The target is a flavin reductase from Actinomycetes: MMMSVVDVTTVRTYDVDPQDFRRAFRRHAAGVAVVTFMTAEGPRGFTATSVTSVSLQPPLVSFAVSATSSTFAAMSDADSCVIHLLGHEQDVVARRFAQRGVDRFAPPIAWSTLPSGEPLLAGATAWLRCAVRQRIPVGDHTLVIAEALEVHEDGAAPGLVYHDGLYHPVGRVDD

The starting design is a 73-residue minibinder: SSSEEAAALEARILALMIRAVQALQAAEQDGTGTPEEIRRLKRLIRELDAILDKYFPGLDGNFGPYDRRDYLQ

Predicted complex (target, then binder):
């Protein structure tokens, strides 16, 4: 059996052009979420369009974290997190948590700390307090499987959608 | 142009960071990496991250694998 040693200087190519792959997914509408977690250095969080419900029994969700994300190393050590399903008026929050090189938790972001220690952002349509169960390296991301420990729903406001590079409120097809 | 040169440099940094993270994950999971190799990879990743924070602020790579707009080529 051959042991693999990765040569970090080797350029890799694949059959599908990365730009073609990205262009295809600009056609796909995605719900917008923010994942938050606490570290020894303070709260951290990132905007994700990859949050998916996976299982009901047990209640599992998944999301992907990029190897190039400023939060990747910190997320690798987190045991729990809060997943916020953003409301239609929270595009400002979504943009803040997607920005590199800023304090994401600085005002005007409103947040508090749950008794269990995780940062909670104000205003989300729903949020889930989760335990991280599994981390699966996949290509240039790590897929995180998390189990919902608490589920909170805060009203009937429409969600936030990311499509073709723009934020949209959820709309109805008969409108 | 200097804008095109900056974008090309950013792309190279991101590619190197991906490969370094993958190498680190393999070394830790397989138990095949020496402590020195693991420390070296962690240092490289921190240095690349610091470069991105300082010189290439913009959309962070957490938008999922399919939609990173600030990384334009």
């Amino acid at each position: 059996m051959m042991m693999s040693v990765v040569d970090v200087t080797t350029v890799r190519t694949y059959d599908v052009d990365p730009q073609d792959f990205r262009r295809a997914f600009r056609r796909h509408a995605a719900g917008v979420a923010v994942v938050t977690f606490m570290t020894a250095e303070g709260p951290r969080g990132f905007t994700a369009t990859s949050v998916t419900s996976v299982s009901l029994q047990p209640p599992l969700v998944s999301f992907a974290v990029s190897a190039t994300s400023s939060t990747f190393a910190a997320m690798s050590d987190a045991d729990s997190c809060v997943i916020h399903l953003l409301g239609h008026e929270q595009d400002v929050v979504a943009r803040r948590f997607a920005q590199r090189g800023v304090d994401r938790f600085a005002p005007p972001i409103a947040w508090s700390t749950l008794p269990s220690g995780e940062p909670l952002l104000a205003g989300a349509t729903a949020w889930l307090r989760c335990a991280v169960r599994q981390r699966i390296p996949v290509g240039d991301h790590t897929l995180v499987i998390a189990e919902a420990l608490e589920v909170h729903e805060d009203g009937a406001a429409p969600g936030l959608v990311y499509h073709d590079g723009l934020y949209h409120p959820v709309g109805r097809v008969d409108d | 142009s200097s804008s095109e040169e900056a974008a090309a440099l950013e792309a190279r940094i991101l590619a190197l960071m991906i490969r370094a993270v993958q190498a680190l994950q393999a070394a830790e999971q397989d138990g095949t990496g020496t402590p020195e190799e693991i420390r070296r990879l962690k240092r490289l990743i921190r240095e690349l991250d610091a470069i991105l924070d300082k010189y290439f602020p913009g959309l962070d790579g957490n938008f999922g694998p399919y939609d990173r707009r600030d990384y334009l080529q």

The binder's first helix lies along target residues A67, T68 and P137, its second passes target R100, and its C-terminal loop reaches toward target Y162 and F21. All structures and changes in binding here are computed, not measured. Each mutant is compared with the parent sequence, the best design so far, and its swaps are dropped unless it improves on that parent. Swaps are always in the binder.

Problem: In the first helix, R19 hydrogen bonds to the backbone of target V8 and T10, and Q25 to target T142. What do R19→K and Q25→K do?

Solution: Predicted affinity falls sharply, and no reliable pose emerges. Lysine can only donate hydrogen bonds, from a single amino group, so it may be a poor substitute at either site.

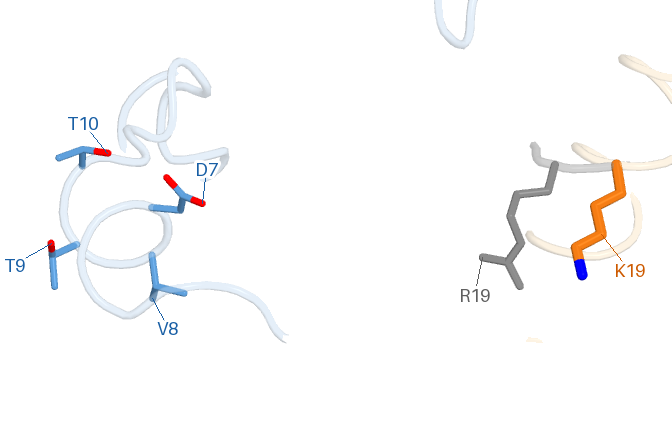
R19→K near target V8 and T10, with the old side chain gray, the new one orange and target residues blue. Each close-up shows one of several predicted models, with close polar atoms joined by dashes; the text counts only contacts that most of the models share.

Problem: A20 and Q29 graze the target. D49 forms a salt bridge with target R100, and loop residue D60 with target R100 and R104. How does a mutant with A20→Q, Q29→K, D49→F and D60→K fare?

Solution: The predicted loss is large, with no dependable placement. Removing both acids and putting a lysine beside the target's arginines probably turns attraction into repulsion.

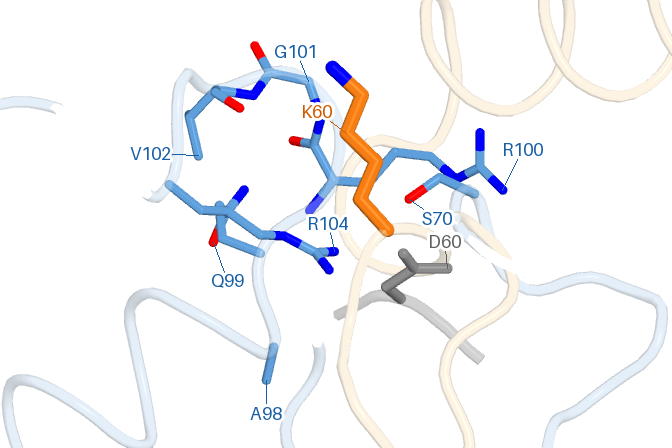
D60→K, overlaid on the parent's pose, near target S70, R100 and R104.

Problem: L16 rests against target V8, and L52 against target R100. What follows from L16→D and L52→Y?

Solution: Predicted affinity drops steeply and the pose becomes uncertain. Aspartate is a poor partner for valine, and tyrosine may not fit leucine's space.

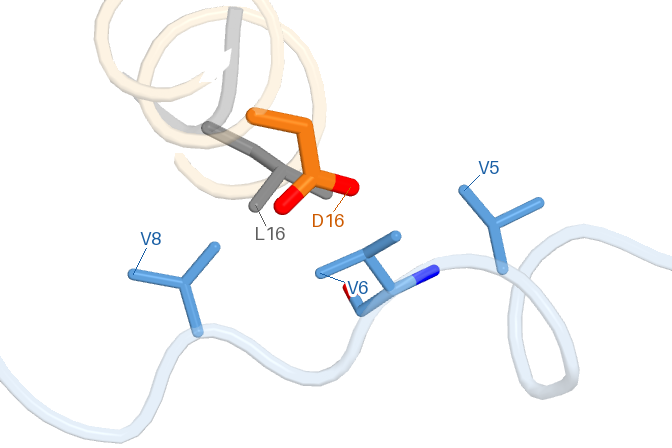
L16→D beside target V5, V6 and V8.

Problem: M17 lies against target T68. In the loop, P65 brushes target H141, Y66 meets target F21, and R68 has no lasting contact. What about M17→H, P65→I, Y66→S and R68→Q?

Solution: Predicted affinity rises, and this becomes the parent sequence. The pose shifts: H17 adds a hydrogen bond to the backbone of target A67, I65 takes over the contact with target F21, S66 meets target F25 and R26, and Q68 grazes target R22. Binder K42 also pairs with target D77. The new bond and rearranged loop may both help, but no single swap can be credited.

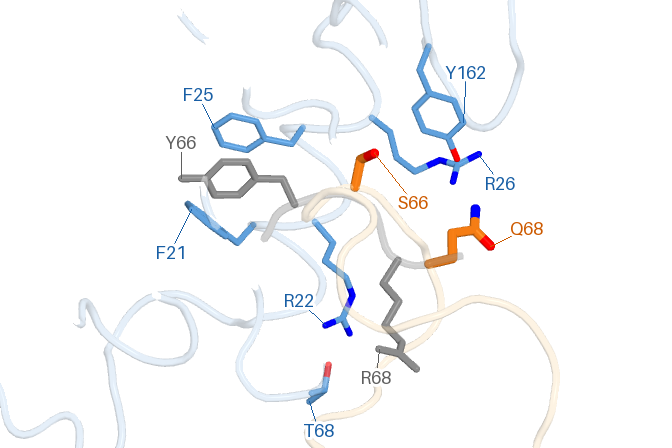
Y66→S and R68→Q near target F21, R22, F25 and R26.

Problem: Q22 began with a hydrogen bond to the backbone of target G139, while P57 only skims target R100. What happens with Q22→S and P57→E?

Solution: A large predicted loss follows, without a trustworthy pose. Serine may be too short to reach the target, and losing proline may loosen the loop.

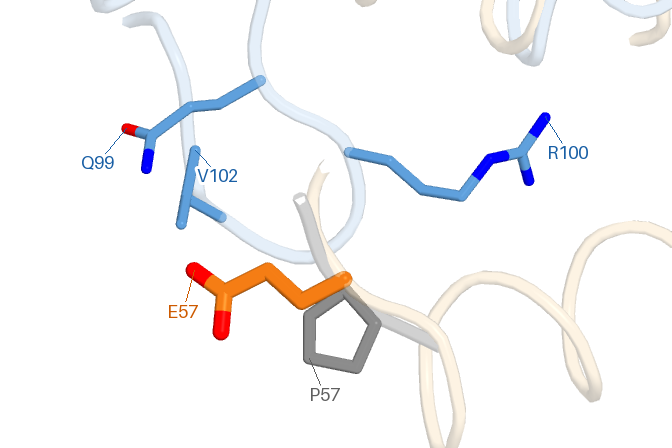
P57→E, overlaid on the parent's pose, near target Q99, R100 and V102.

Problem: I18 touches target A67 and T68. Q25 sits against target F72 and P137 and hydrogen bonds to target T142. Where do I18→V and Q25→N lead?

Solution: To a predicted gain, so both swaps join the parent sequence. V18 still touches target A67, N25 keeps target P137 and T142, and binder I45 now meets target A73. The shorter side chains may let the helices settle more comfortably.

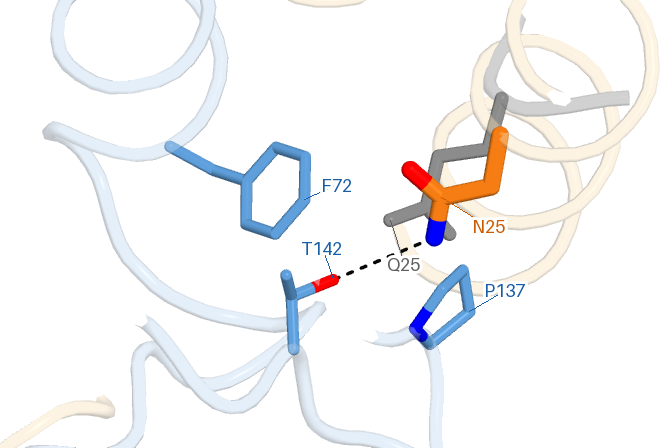
Q25→N among target F72, P137 and T142.

Problem: H17 hydrogen bonds to the backbone of target A67, and V21 nestles against target A67 and F72. What is the effect of H17→A and V21→T?

Solution: Predicted affinity falls a long way, and the binder cannot be placed reliably. Alanine cannot make histidine's side-chain bond, and threonine brings a hydroxyl into a nonpolar contact. Either could be costly.

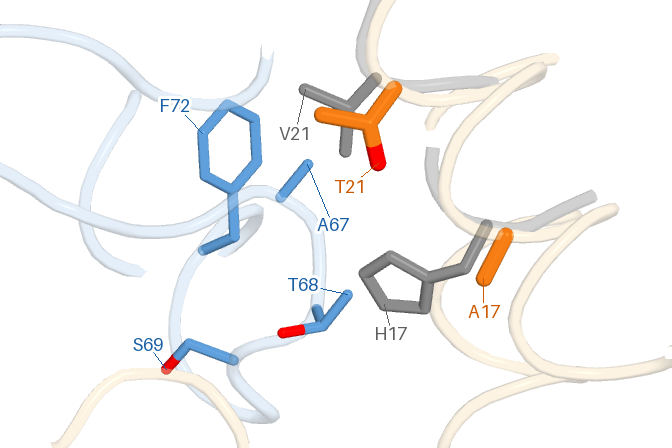
V21→T and H17→A near target A67, T68 and F72.

Problem: In the parent sequence, H17 bonds to target A67, N25 to target T142 and Q68 to target D140, while D49 pairs with target R100. How do H17→M, N25→Q, D49→Q and Q68→S play out?

Solution: They bring a large predicted loss. Q25 keeps its predecessor's contacts and Q49 finds the backbone of target S69, but the links to target A67, D140 and R100 at the swapped positions disappear. Those missing polar contacts are the likely cost.

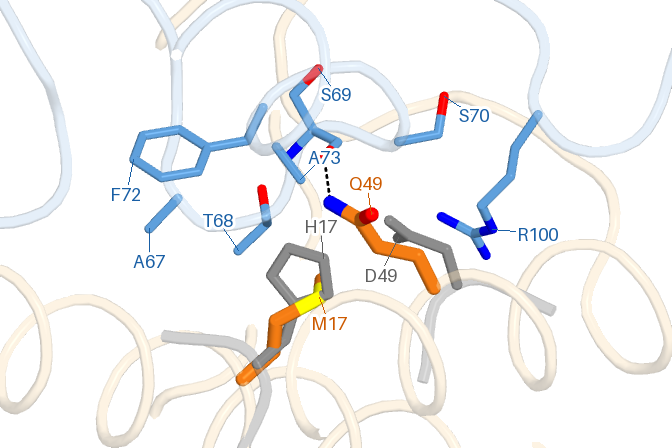
D49→Q and H17→M near target A67, T68, S70 and R100.

Problem: D53, in the second helix, pairs with target R100 and hydrogen bonds to the backbone of target G101. Q68 bonds to target R22 and D140. What comes of D53→E and Q68→F?

Solution: Predicted affinity is much lower. E53 merely touches target G101, and F68 finds no steady partner. Binder E10 picks up target R100, but D49 loses it. Keeping the charge at position 53 does not keep the salt bridge, perhaps because glutamate is too long.

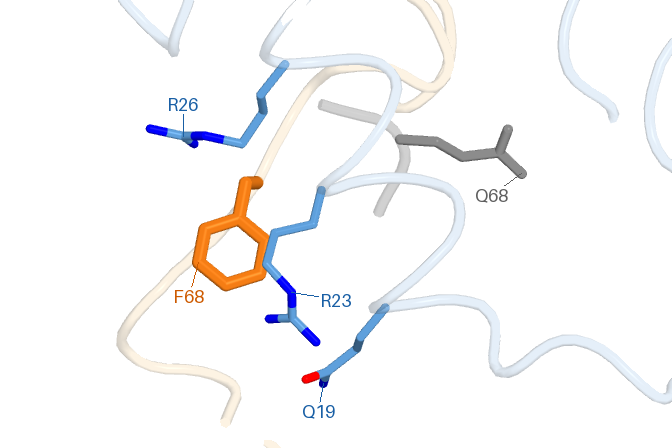
Q68→F near target Q19, R23 and R26, with the parent binder overlaid on the mutant's pose.

Problem: D53 engages target R100 and G101, and I65 lies against target F21 and F25. What do D53→Q and I65→M change?

Solution: The result is a heavy predicted loss. M65 retains both aromatic neighbors, but neutral Q53 cannot form a salt bridge. Binder D49 and D60 lose theirs to target R100 as well, although E10 gains one. Disruption around that arginine seems the likelier cause.

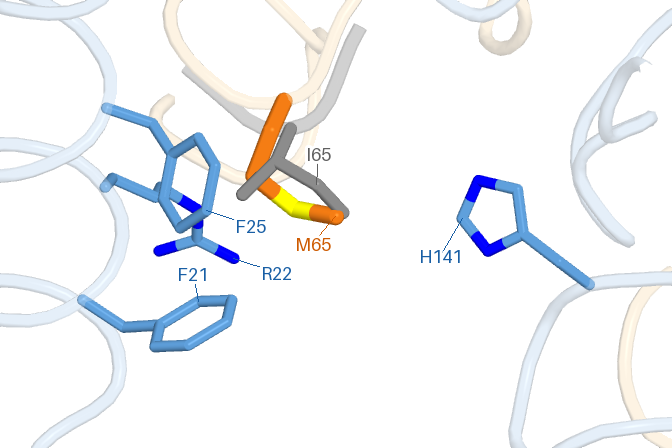
I65→M near target F21, R22 and F25.

Problem: V18 touches target A67. D60 hydrogen bonds to target S70 and pairs with target R100 and R104. How does the design respond to V18→F and D60→L?

Solution: Predicted affinity plunges, leaving no credible pose. Leucine is close to aspartate in size but lacks its charge and side-chain hydrogen bonding, and phenylalanine may crowd the first helix's contact.

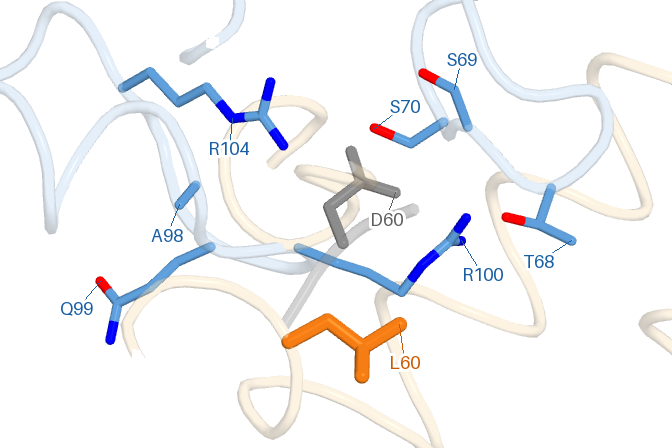
D60→L, overlaid on the parent's pose, near target S70, R100 and R104.

Problem: D53 holds target R100, while L59 makes only glancing contact with target A98. What about D53→I and L59→Y?

Solution: The predicted loss is large and the placement unresolved. Isoleucine offers the arginine no countercharge, though the bulkier tyrosine could share the blame.

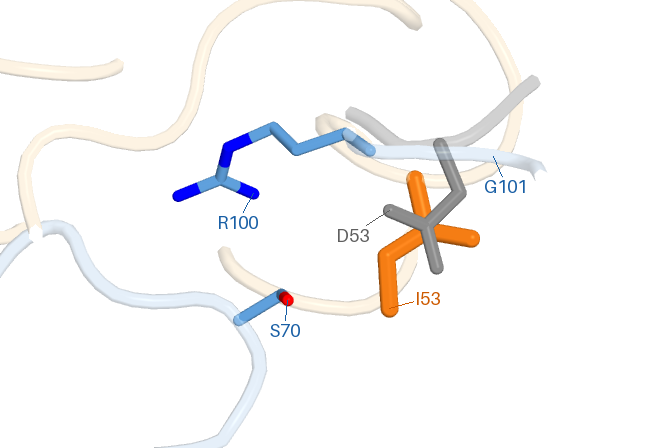
D53→I near target S70, R100 and G101.

Problem: Q22 now just brushes target G139, and L52 leans on target R100. The backbones of G58 and G61 hydrogen bond to target R100 and S66, respectively. What happens with Q22→S, L52→Y, G58→D and G61→T?

Solution: Predicted affinity falls steeply, with no convincing pose. Glycine permits backbone angles that this loop may need. However, Q22→S and L52→Y each appeared in an earlier predicted loss, so the cause is unclear.

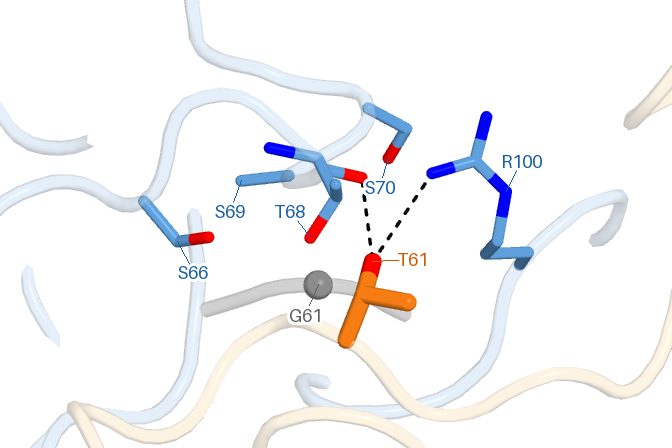
G61→T near target S66, S69 and S70.

Problem: D53 bonds to target R100 and G101, and L72, near the binder's end, touches target P18. How do D53→L and L72→A fare?

Solution: They produce a large predicted loss and no well-defined pose. Leucine cannot replace the salt bridge, and alanine probably gives up some nonpolar contact.

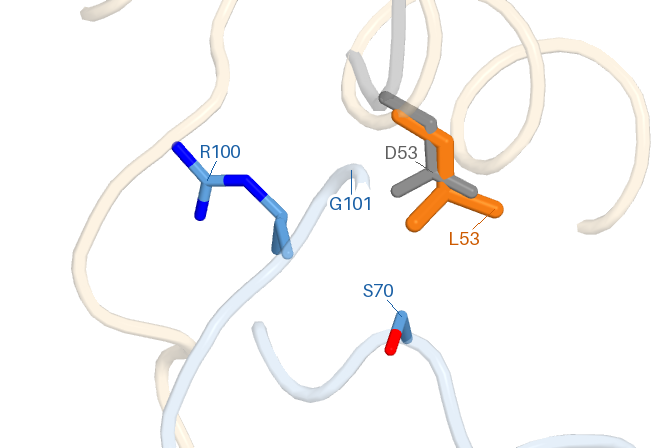
D53→L near target S70, R100 and G101.

Problem: A6 has no steady target contact, while loop residue F63 sits among target T47, T49, A98, Y162 and Y167. What do A6→R and F63→L do?

Solution: Predicted affinity rises, and both swaps are kept. R6 makes no steady contact either. L63 still meets target T47, A98 and Y162 and keeps the backbone hydrogen bond to target T49. Binder N62 gains a backbone bond to target T49, while G61 loses its bond to target S66. The smaller side chain may seat the loop better, though it is not tested alone.

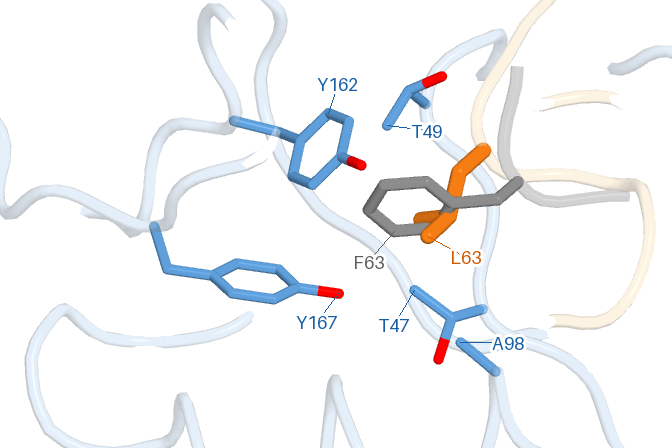
F63→L among target T47, T49, A98, Y162 and Y167.

This last mutant is the best overall, with a confidently modelled interface and a large predicted gain over the start. It carries A6→R, M17→H, I18→V, Q25→N, F63→L, P65→I, Y66→S and R68→Q.

Its sequence is: SSSEERAALEARILALHVRAVQALNAAEQDGTGTPEEIRRLKRLIRELDAILDKYFPGLDGNLGISDQRDYLQ

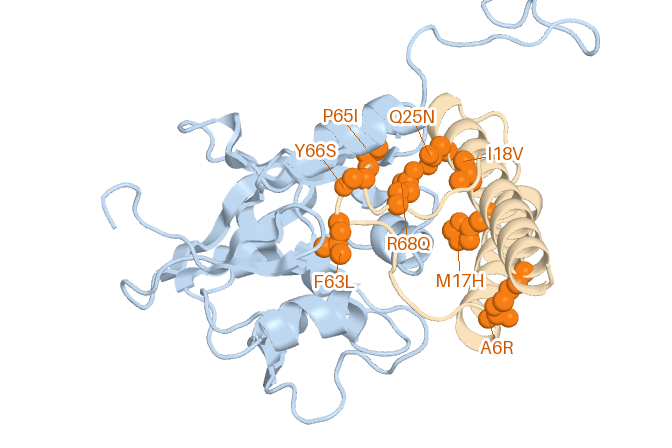
The final complex, with the target pale blue, the binder pale orange and side chains that differ from the start as orange spheres.

Since every mutant combines swaps, the lessons for single positions are inferences. Most consistently, the predictions favor aspartates at binder positions 49, 53 and 60, around target R100 and R104. Along the first helix they favor histidine at 17 to bond with the backbone of target A67, compact nonpolar residues at 18 and 21, and a short amide at 25 for target T142. In the loop they favor leucine at 63, a nonpolar residue at 65 against target F21, serine at 66, and glutamine at 68 to reach target D140.

The predictions argue against neutralizing or reversing those aspartates, lengthening the one at 53, or adding aromatic bulk at 18, 52 and 68. More tentatively, they favor leaving the loop glycines at 58 and 61 alone.